# Designing a minibinder for a lipocalin-like protein from Arcicella

Target, a lipocalin-like protein from Arcicella: MLSLLVVANLQTLHLPSIVGKWKASTVKGSATVLGQTQSISEAIDATFEFKADNTFTTTGTINALDTDVVNNTSVSGKYTFTGSEVTMTYTDPSTKKETVETYKITISGSTMTWNLNLDAYKKLAANDPNSALILAFISALDLNITLQKQ

Starting binder: MTEDLINFIPMLRTIIVILFKLIEKLGKKPIPKKPLKKLVKAVKKSKQLSEYGQKMLAKRFSDYIDKEEFEKADKETRNKMIIEGIEKYIEEN

Modelled complex:
């Protein structure tokens, strides 16, 4: 019978840990909007903390956009992590509905990258009318969010 | 109700705002009809378009939506104006 100590050590050696505090600073990638492929490179200010108890907290603002939406909204919830995908579940503070976000991720040292493609975005759109509105305008999406461990 | 966007932001909402801004920068380029028909169906079923989403659509389809009447209108009337404006765009393009 394989011992629990051996299993725990193998998991530590092979799986990067998402646990910790991470600062997200950029969203880069592309979208095909109205039939034209456009580059995306946006500065953002968001912090994610993933705890060992499978809870997370995130805060952030968007200072690079002309919307003037400047707030330090803090959202807490639960997450699961497969080693290559993170799924965050939280209650949307404005709609009071459960919201689920799933991202493919890569962790290399102190850098984590989240990817959102069009198929993943469509799942989000099923739960939010503003997300669905955007699908009238985009036909391809590949976003990468870069986060640094704090 | 009018503060939907203020309580908007975790990461999904941040991504939505980035995409809205990109759409606004592209102006009035032609839009494929199939996704517009899906949008019309969604607006007819839901009544939950945010004020920001309504304003973005009114700006994009301004050739078919009177800006002054849109700004005076209540949320349900704005949705009707948006639906009619998009349907006319589909017919003419």
């Amino acid at each position: 019978m394989l011992s629990l100590l051996v299993v725990a050590n193998l998991q530590t050696l092979h799986l990067p840990s998402i646990v910790g505090k991470w600062k997200a600073s950029t969203v880069k990638g592309s979208a095909t909007v109205l039939g034209q492929t456009q580059s995306i490179s946006e500065a953002i200010d968001a912090t994610f903390e993933f705890k060992a108890d499978n809870t997370f907290t995130t805060t952030g603002t968007i200072n690079a956009l002309d919307t003037d939406v400047v707030n330090n909204t803090s959202v807490s919830g639960k997450y699961t992590f497969t080693g290559s995908e993170v799924t965050m579940t939280y209650t949307d503070p404005s709609t009071k509905k459960e919201t689920v976000e799933t991202y493919k991720i890569t962790i290399s040292g102190s850098t984590m990258t989240w990817n959102l493609n069009l198929d993943a975005y469509k799942k989000l759109a099923a739960n939010d009318p503003n997300s669905a509105l955007i699908l009238a305008f985009i036909s391809a999406l590949d976003l990468n969010i870069t986060l640094q461990k704090q | 109700m009018t503060e939907d966007l203020i309580n908007f932001i975790p990461m999904l909402r941040t991504i939505i705002v980035i995409l809205f801004k990109l759409i606004e920068k592209l102006g009035k380029k032609p839009i494929p009809k199939k996704p517009l028909k899906k949008l019309v169906k969604a607006v007819k079923k839901s009544k939950q378009l945010s004020e920001y989403g309504q304003k973005m659509l009114a700006k994009r389809f301004s050739d078919y939506i009177d800006k002054e009447e849109f700004e005076k209108a209540d949320k349900e009337t704005r949705n009707k104006m948006i639906i009619e404006g998009i349907e006319k765009y589909i017919e003419e393009n």

All structures and binding effects here are computed, and none has been tested experimentally.

## Variant 1

The binder receives Pro10→Phe, Leu39→Phe and Arg60→Gln, and predicted affinity falls sharply. Originally, binder Pro10 meets target Tyr90, while Leu39 and Arg60 touch the target helix spanning Leu133 to Phe137. The variant has no reliable pose, so its contacts cannot explain the loss. The starting design remains the incumbent.

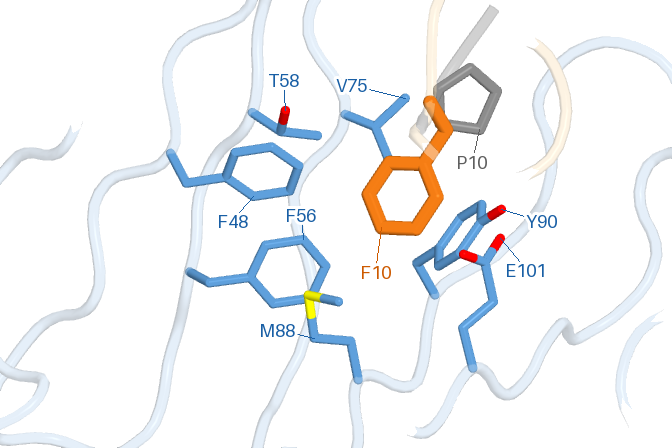
Pro10→Phe with target Phe48, Thr58 and Tyr90, showing the old side chain in gray, the new in orange and target residues in blue. These views use one predicted model apiece and draw its polar contacts as dashes; the description keeps to bonds found in a majority of the models.

## Variant 2

With Leu26→Gln and Tyr52→Asn, the design ranks higher. Binder Gln26, on helix 1, keeps target Val33 as a neighbor and exchanges target Gln38 for Leu34. On binder helix 3, Asn52 reaches target Leu65, whereas the tyrosine had no stable partner. Smaller size may let it settle against this loop. Both replacements are kept.

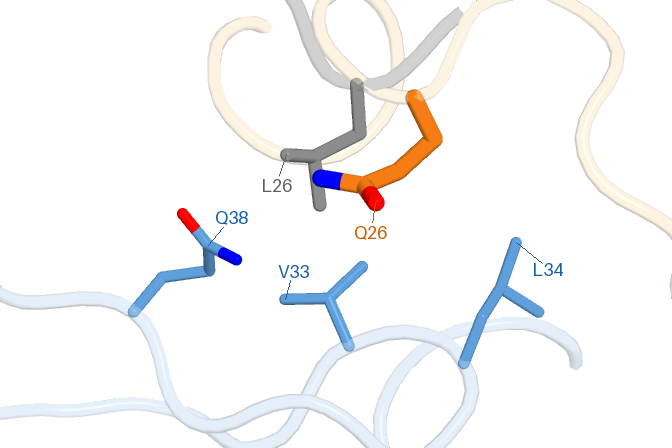
Leu26→Gln beside target Val33, Leu34 and Gln38.

## Variant 3

Ile9→Asn with Met11→Leu is predicted to improve binding. Binder Ile9, just before helix 1, only grazed the target; asparagine hydrogen-bonds to target Glu101 and Tyr103, plausibly suiting these polar groups better. Binder Leu11 loses methionine's contact with target Tyr103 but retains the hydrophobic pocket of Ile44, Phe48, Trp114 and Ile145. This becomes the incumbent.

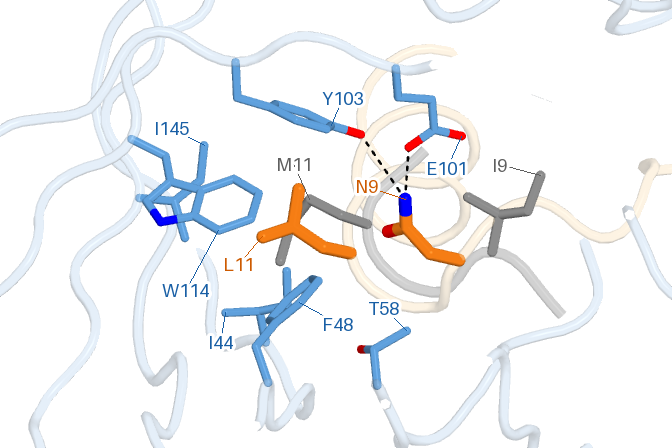
Met11→Leu and Ile9→Asn among target Phe48, Glu101, Tyr103 and Trp114.

## Variant 4

Phe8→Glu, Lys29→Thr and Ser46→Ala, all in binder loops, have a strongly negative predicted effect. Binder Glu8 gains backbone hydrogen bonds with target Thr73 and Asp92, Thr29 meets target Leu34, and Ala46 brushes target Pro129. However, binder Asn9 loses its bond to target Tyr103. Placing glutamate near the target's acidic Asp92 may also be costly. The incumbent stays.

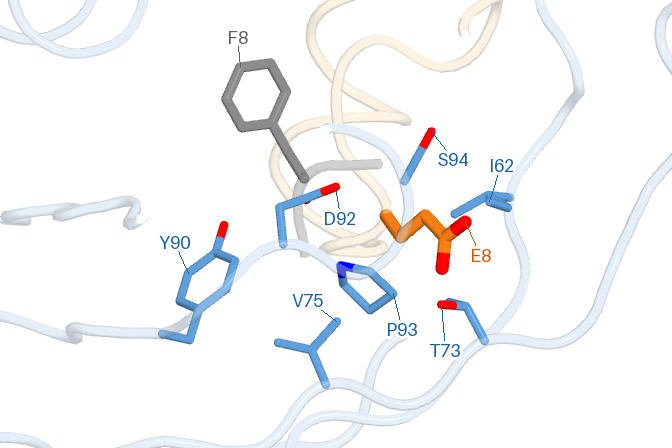
Phe8→Glu near target Thr73, Asp92, Pro93 and Ser94.

## Variant 5

The modelled interaction gets stronger with Glu24→Leu, Ile31→Met and Arg60→Tyr. Binder Leu24 reaches target Leu65, where glutamate made no lasting contact. In a binder loop, Met31 adds target Ala136 to its existing partners, Leu34 and Phe137. Binder Tyr60 rests against target Phe137, which arginine was only skimming. Better coverage of nonpolar surface probably helps, and all three carry forward.

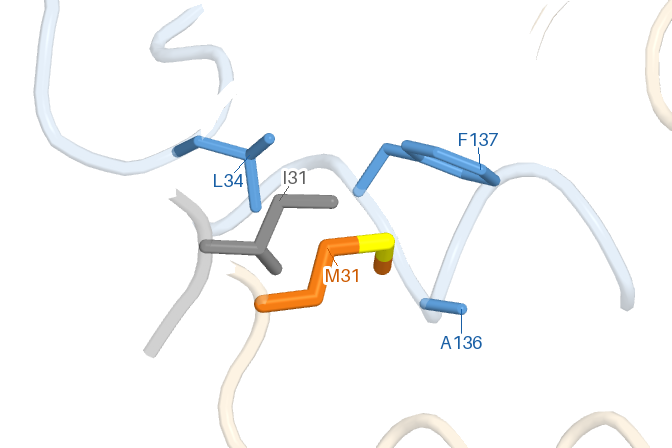
Ile31→Met with target Leu34, Ala136 and Phe137.

## Variant 6

Combining Phe8→Gln, Pro10→Ile and Gly53→Trp ranks much lower. Binder Gln8 lacks phenylalanine's backbone bond to target Thr73. At the start of helix 1, Ile10 loses proline's contacts with target Ala46 and Thr59, meeting Thr61 and Ile62 instead. Binder Trp53 presses against target Asn130, Leu133 and Ile134, while binder Phe20 loses target Leu133, possibly through crowding. None is retained.

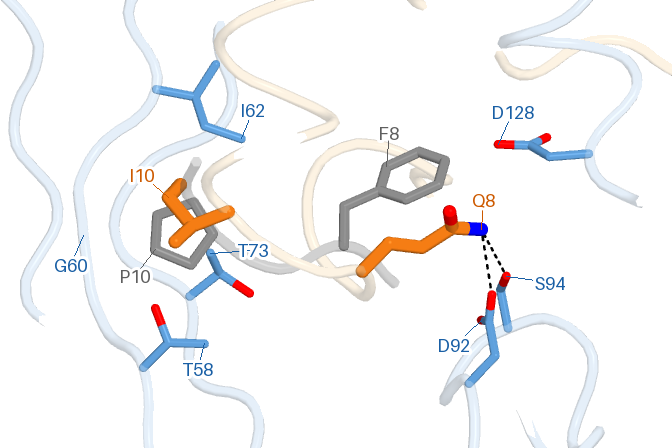
Pro10→Ile and Phe8→Gln with target Thr58, Gly60, Ile62 and Thr73.

## Variant 7

After Leu5→Ser and Ile16→Met, predicted affinity falls steeply. Binder Ser5 gives up leucine's light contacts with target Asn71 and Thr73. Midway along helix 1, Met16 meets the target's polar Asn130 instead of its hydrophobic Ile134, perhaps a poorer match. Binder Gln26 also loses its hydrogen bonds to target Val33 and Gln38. The incumbent is unchanged.

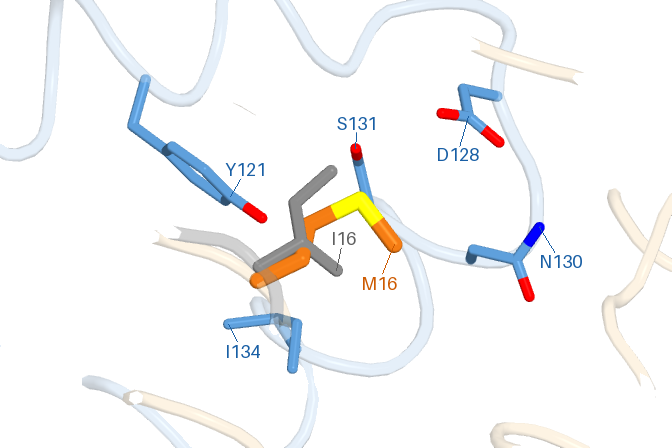
Ile16→Met beside target Asn130, Ser131 and Ile134.

## Variant 8

Leu5→Thr, Asn9→Tyr, Pro10→Met and Gln26→Met together make the modelled interaction far weaker. The pose shifts, leaving binder Thr5 and Met10 without stable partners. Binder Tyr9 loses the hydrogen bond to target Glu101, and Met26, though still beside target Val33 and Gln38, cannot reproduce glutamine's side-chain bonding. Losing these anchors may explain the movement. All four are discarded.

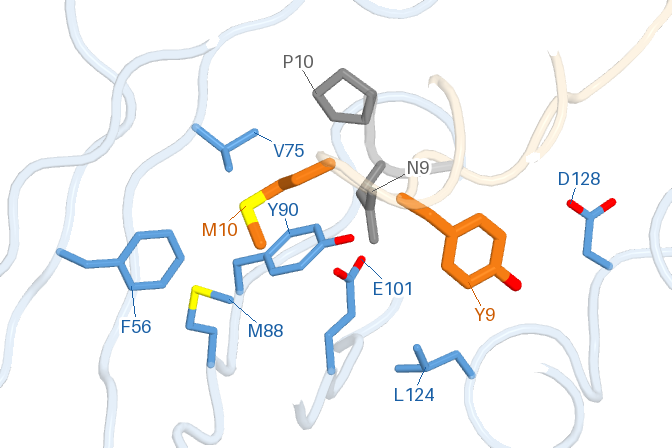
Pro10→Met and Asn9→Tyr near target Tyr90 and Glu101, with the old binder overlaid on the new pose.

## Variant 9

For Val17→Leu, Pro35→Asn and Ala42→Val, the predicted effect is positive. Binder Leu17 sits against target Asn63 and Leu65, which valine scarcely reached. On binder helix 2, Asn35 hydrogen-bonds to the backbone of target Ala136, which proline only brushed. Val42 meets target Pro129, Ala132 and Leu133, where alanine had no stable contact. Modest increases in reach appear to close gaps, and this becomes the incumbent.

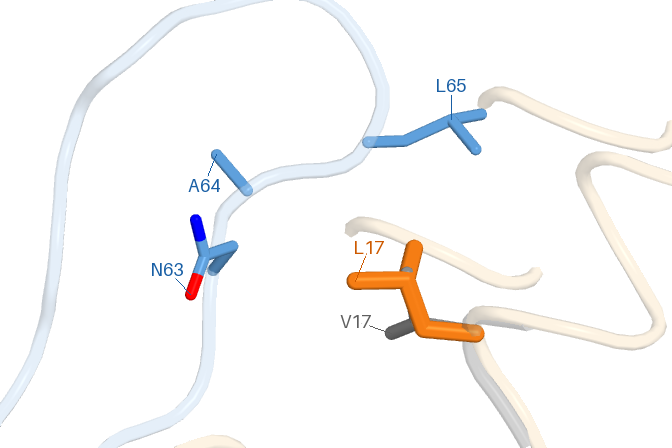
Val17→Leu against target Asn63, Ala64 and Leu65.

## Variant 10

Thr2→Val and Ile6→Gln leave predicted affinity essentially unchanged. Binder position 2 has no consistent partner with either residue, and position 6 stays loosely beside target Thr73. With little gained or lost, the incumbent stands.

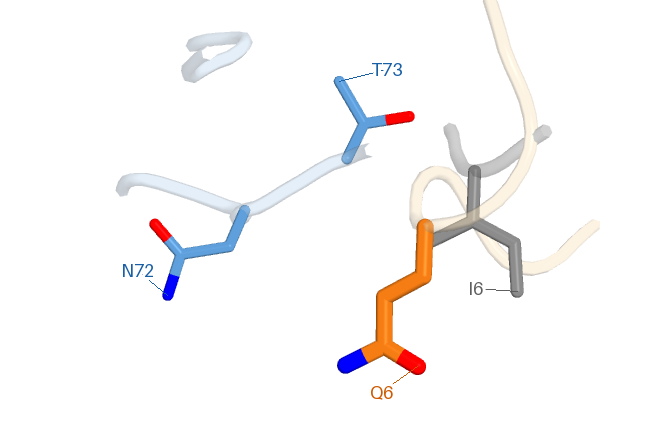
Ile6→Gln near target Asn72 and Thr73.

## Variant 11

Leu17→Ile with Leu24→Tyr is predicted to impair binding severely. Both binder leucines lay against target Leu65. Ile17 now only skims that region, and Tyr24 loses steady contact altogether. Isoleucine branches closer to the backbone than leucine, so shape may matter here as much as hydrophobicity. The leucines stay.

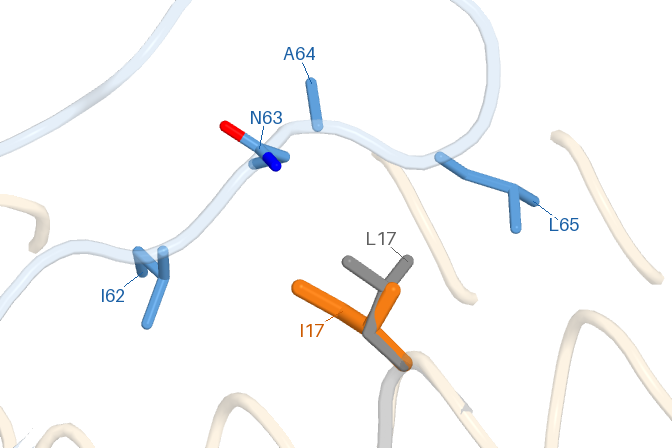
Leu17→Ile with target Ile62, Asn63 and Leu65.

## Variant 12

A design carrying Ile6→Gln, Phe8→Gln, Ile16→Val and Phe20→Tyr ranks higher. Binder Gln6 now forms backbone hydrogen bonds with the target strand at Thr73 and Ser74. Gln8 keeps the Thr73 bond and trades contact with target Asp92 for Ile62. Binder Val16 leaves target Asn130 but retains Ser131 and Ile134. Tyr20 preserves the ring's contacts with target Leu133 and Ile134 and adds a hydrogen bond to the Asn130 backbone.

All four are adopted. Gln6 appeared in a neutral variant and Gln8 in a losing one, so their value may depend on their neighbors, or the gain may come from positions 16 and 20.

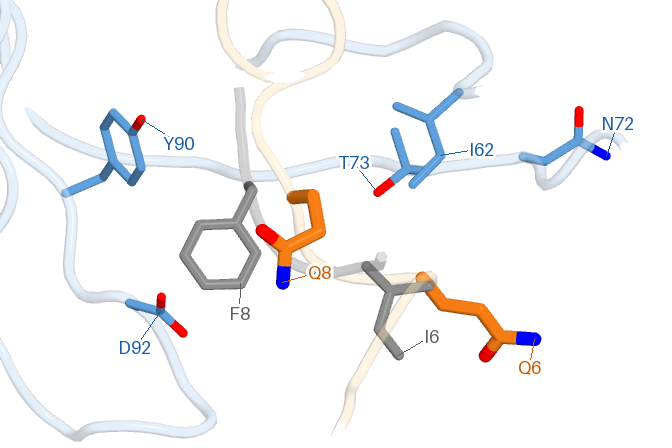
Phe8→Gln and Ile6→Gln beside target Ile62, Asn72 and Thr73.

## Variant 13

Predicted affinity falls substantially with Asn9→His and Leu39→Arg. Binder His9 keeps the hydrogen bond to target Glu101 and touches more residues, but loses the bond to Tyr90. On helix 2, Arg39 loses target Phe137 and brings a charge to a hydrophobic patch. Binder residues 5 and 6 also lose bonds to the target strand. Any of these could contribute, and the incumbent remains.

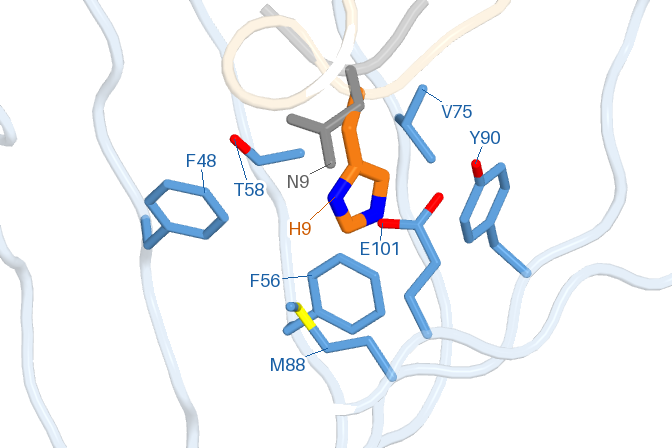
Asn9→His among target Phe48, Thr58, Tyr90 and Glu101.

## Variant 14

Introducing Asn7→Ser, Arg13→Ile, Leu17→Phe and Leu24→Phe makes the modelled interaction much weaker. Binder Ser7 bonds to target Asp92 instead of Thr73. Ile13 still touches target Ile62 but forfeits arginine's salt bridge to Asp128 and hydrogen bond to Ser131. Both phenylalanines maintain contact with target Leu65, so the lost polar links are a plausible cause, though not an isolated one. Nothing carries forward.

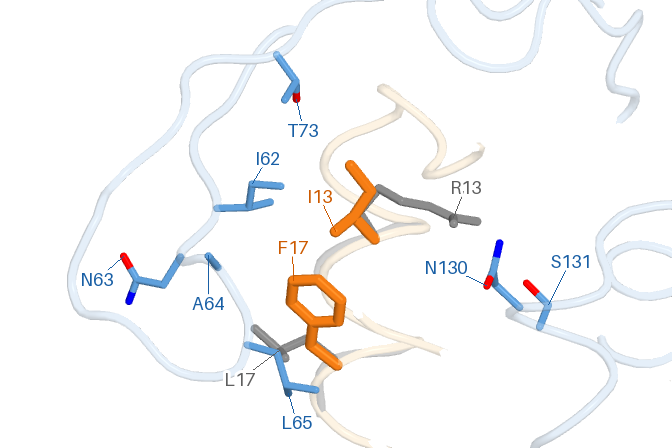
Leu17→Phe and Arg13→Ile with target Ile62, Leu65 and Ser131.

## Variant 15

The predicted effect of Pro10→Phe, Leu22→Pro and Gln26→Arg is heavily negative. The binder shifts: Phe10 leaves proline's site by target Thr58 and Gly60, while Pro22 and Arg26 abandon target Val33 and Gln38 for Tyr90 and Ser94, respectively. Proline suits a helix's start, but at position 22 it likely disrupts the helix's hydrogen bonding. The incumbent is kept.

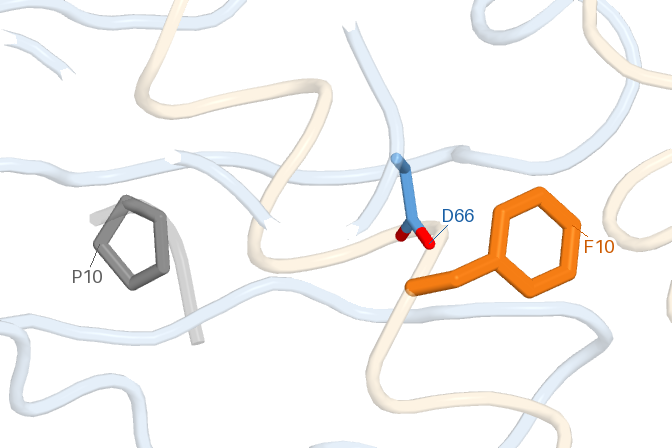
Pro10→Phe near target Asp66, with the old binder overlaid on the new pose.

## Variant 16

With Ile15→Val and Leu22→Ile, the design ranks about the same. Binder Val15 loosens its contact with target Leu143. Ile22 keeps target Gln38 and Ile40 but loses Val33, which binder Ile23 picks up, perhaps compensating. Neither replacement is adopted.

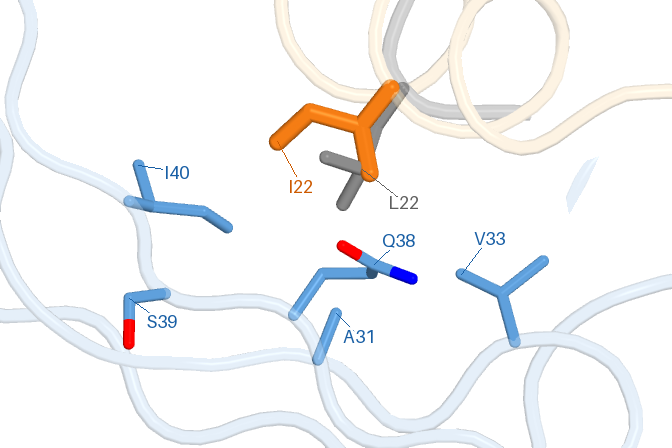
Leu22→Ile beside target Val33, Gln38 and Ile40.

## What the target wants

Variant 12 is the best design overall, ranking far above the start with a confidently predicted interface.

Final binder: MTEDLQNQNPLLRTIVLILYKLILKQGKKPMPKKNLKKLVKVVKKSKQLSENGQKMLAKYFSDYIDKEEFEKADKETRNKMIIEGIEKYIEEN

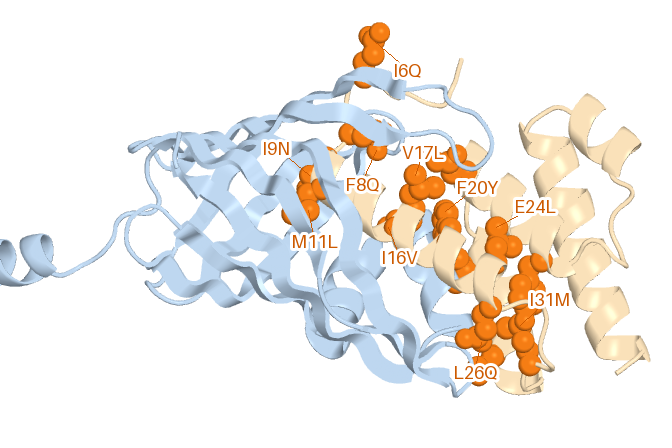
The final complex, with the target in pale blue, the binder in pale orange and side chains that differ from the start as orange spheres.

The predictions favor a largely hydrophobic helix 1, although replacements always came in groups, so individual preferences remain inferences. Binder Leu11 occupies the target's Phe48 and Trp114 pocket, Val16 and Leu19 meet target Ile134, and leucines at 17 and 24 cover target Leu65. Beyond that helix, nonpolar or aromatic side chains at binder positions 31, 39, 42 and 60 cover the target surface from Pro129 to Phe137.

Polar groups are favored where they have partners: binder Asn9 with target Tyr90 and Glu101, Arg13 with target Asp128, and Gln26 with target Gln38. Binder Tyr20, Asn35 and Asn52 bond to the target backbone, while the backbone of binder residues 5 to 8 engages target Thr73.

The modelled results argue for keeping binder Pro10, since every variant replacing it ranks far lower. They also caution against rings at binder position 9, acid at 8, charge at 39, proline in the middle of helix 1, and adding contacts at the expense of established polar anchors.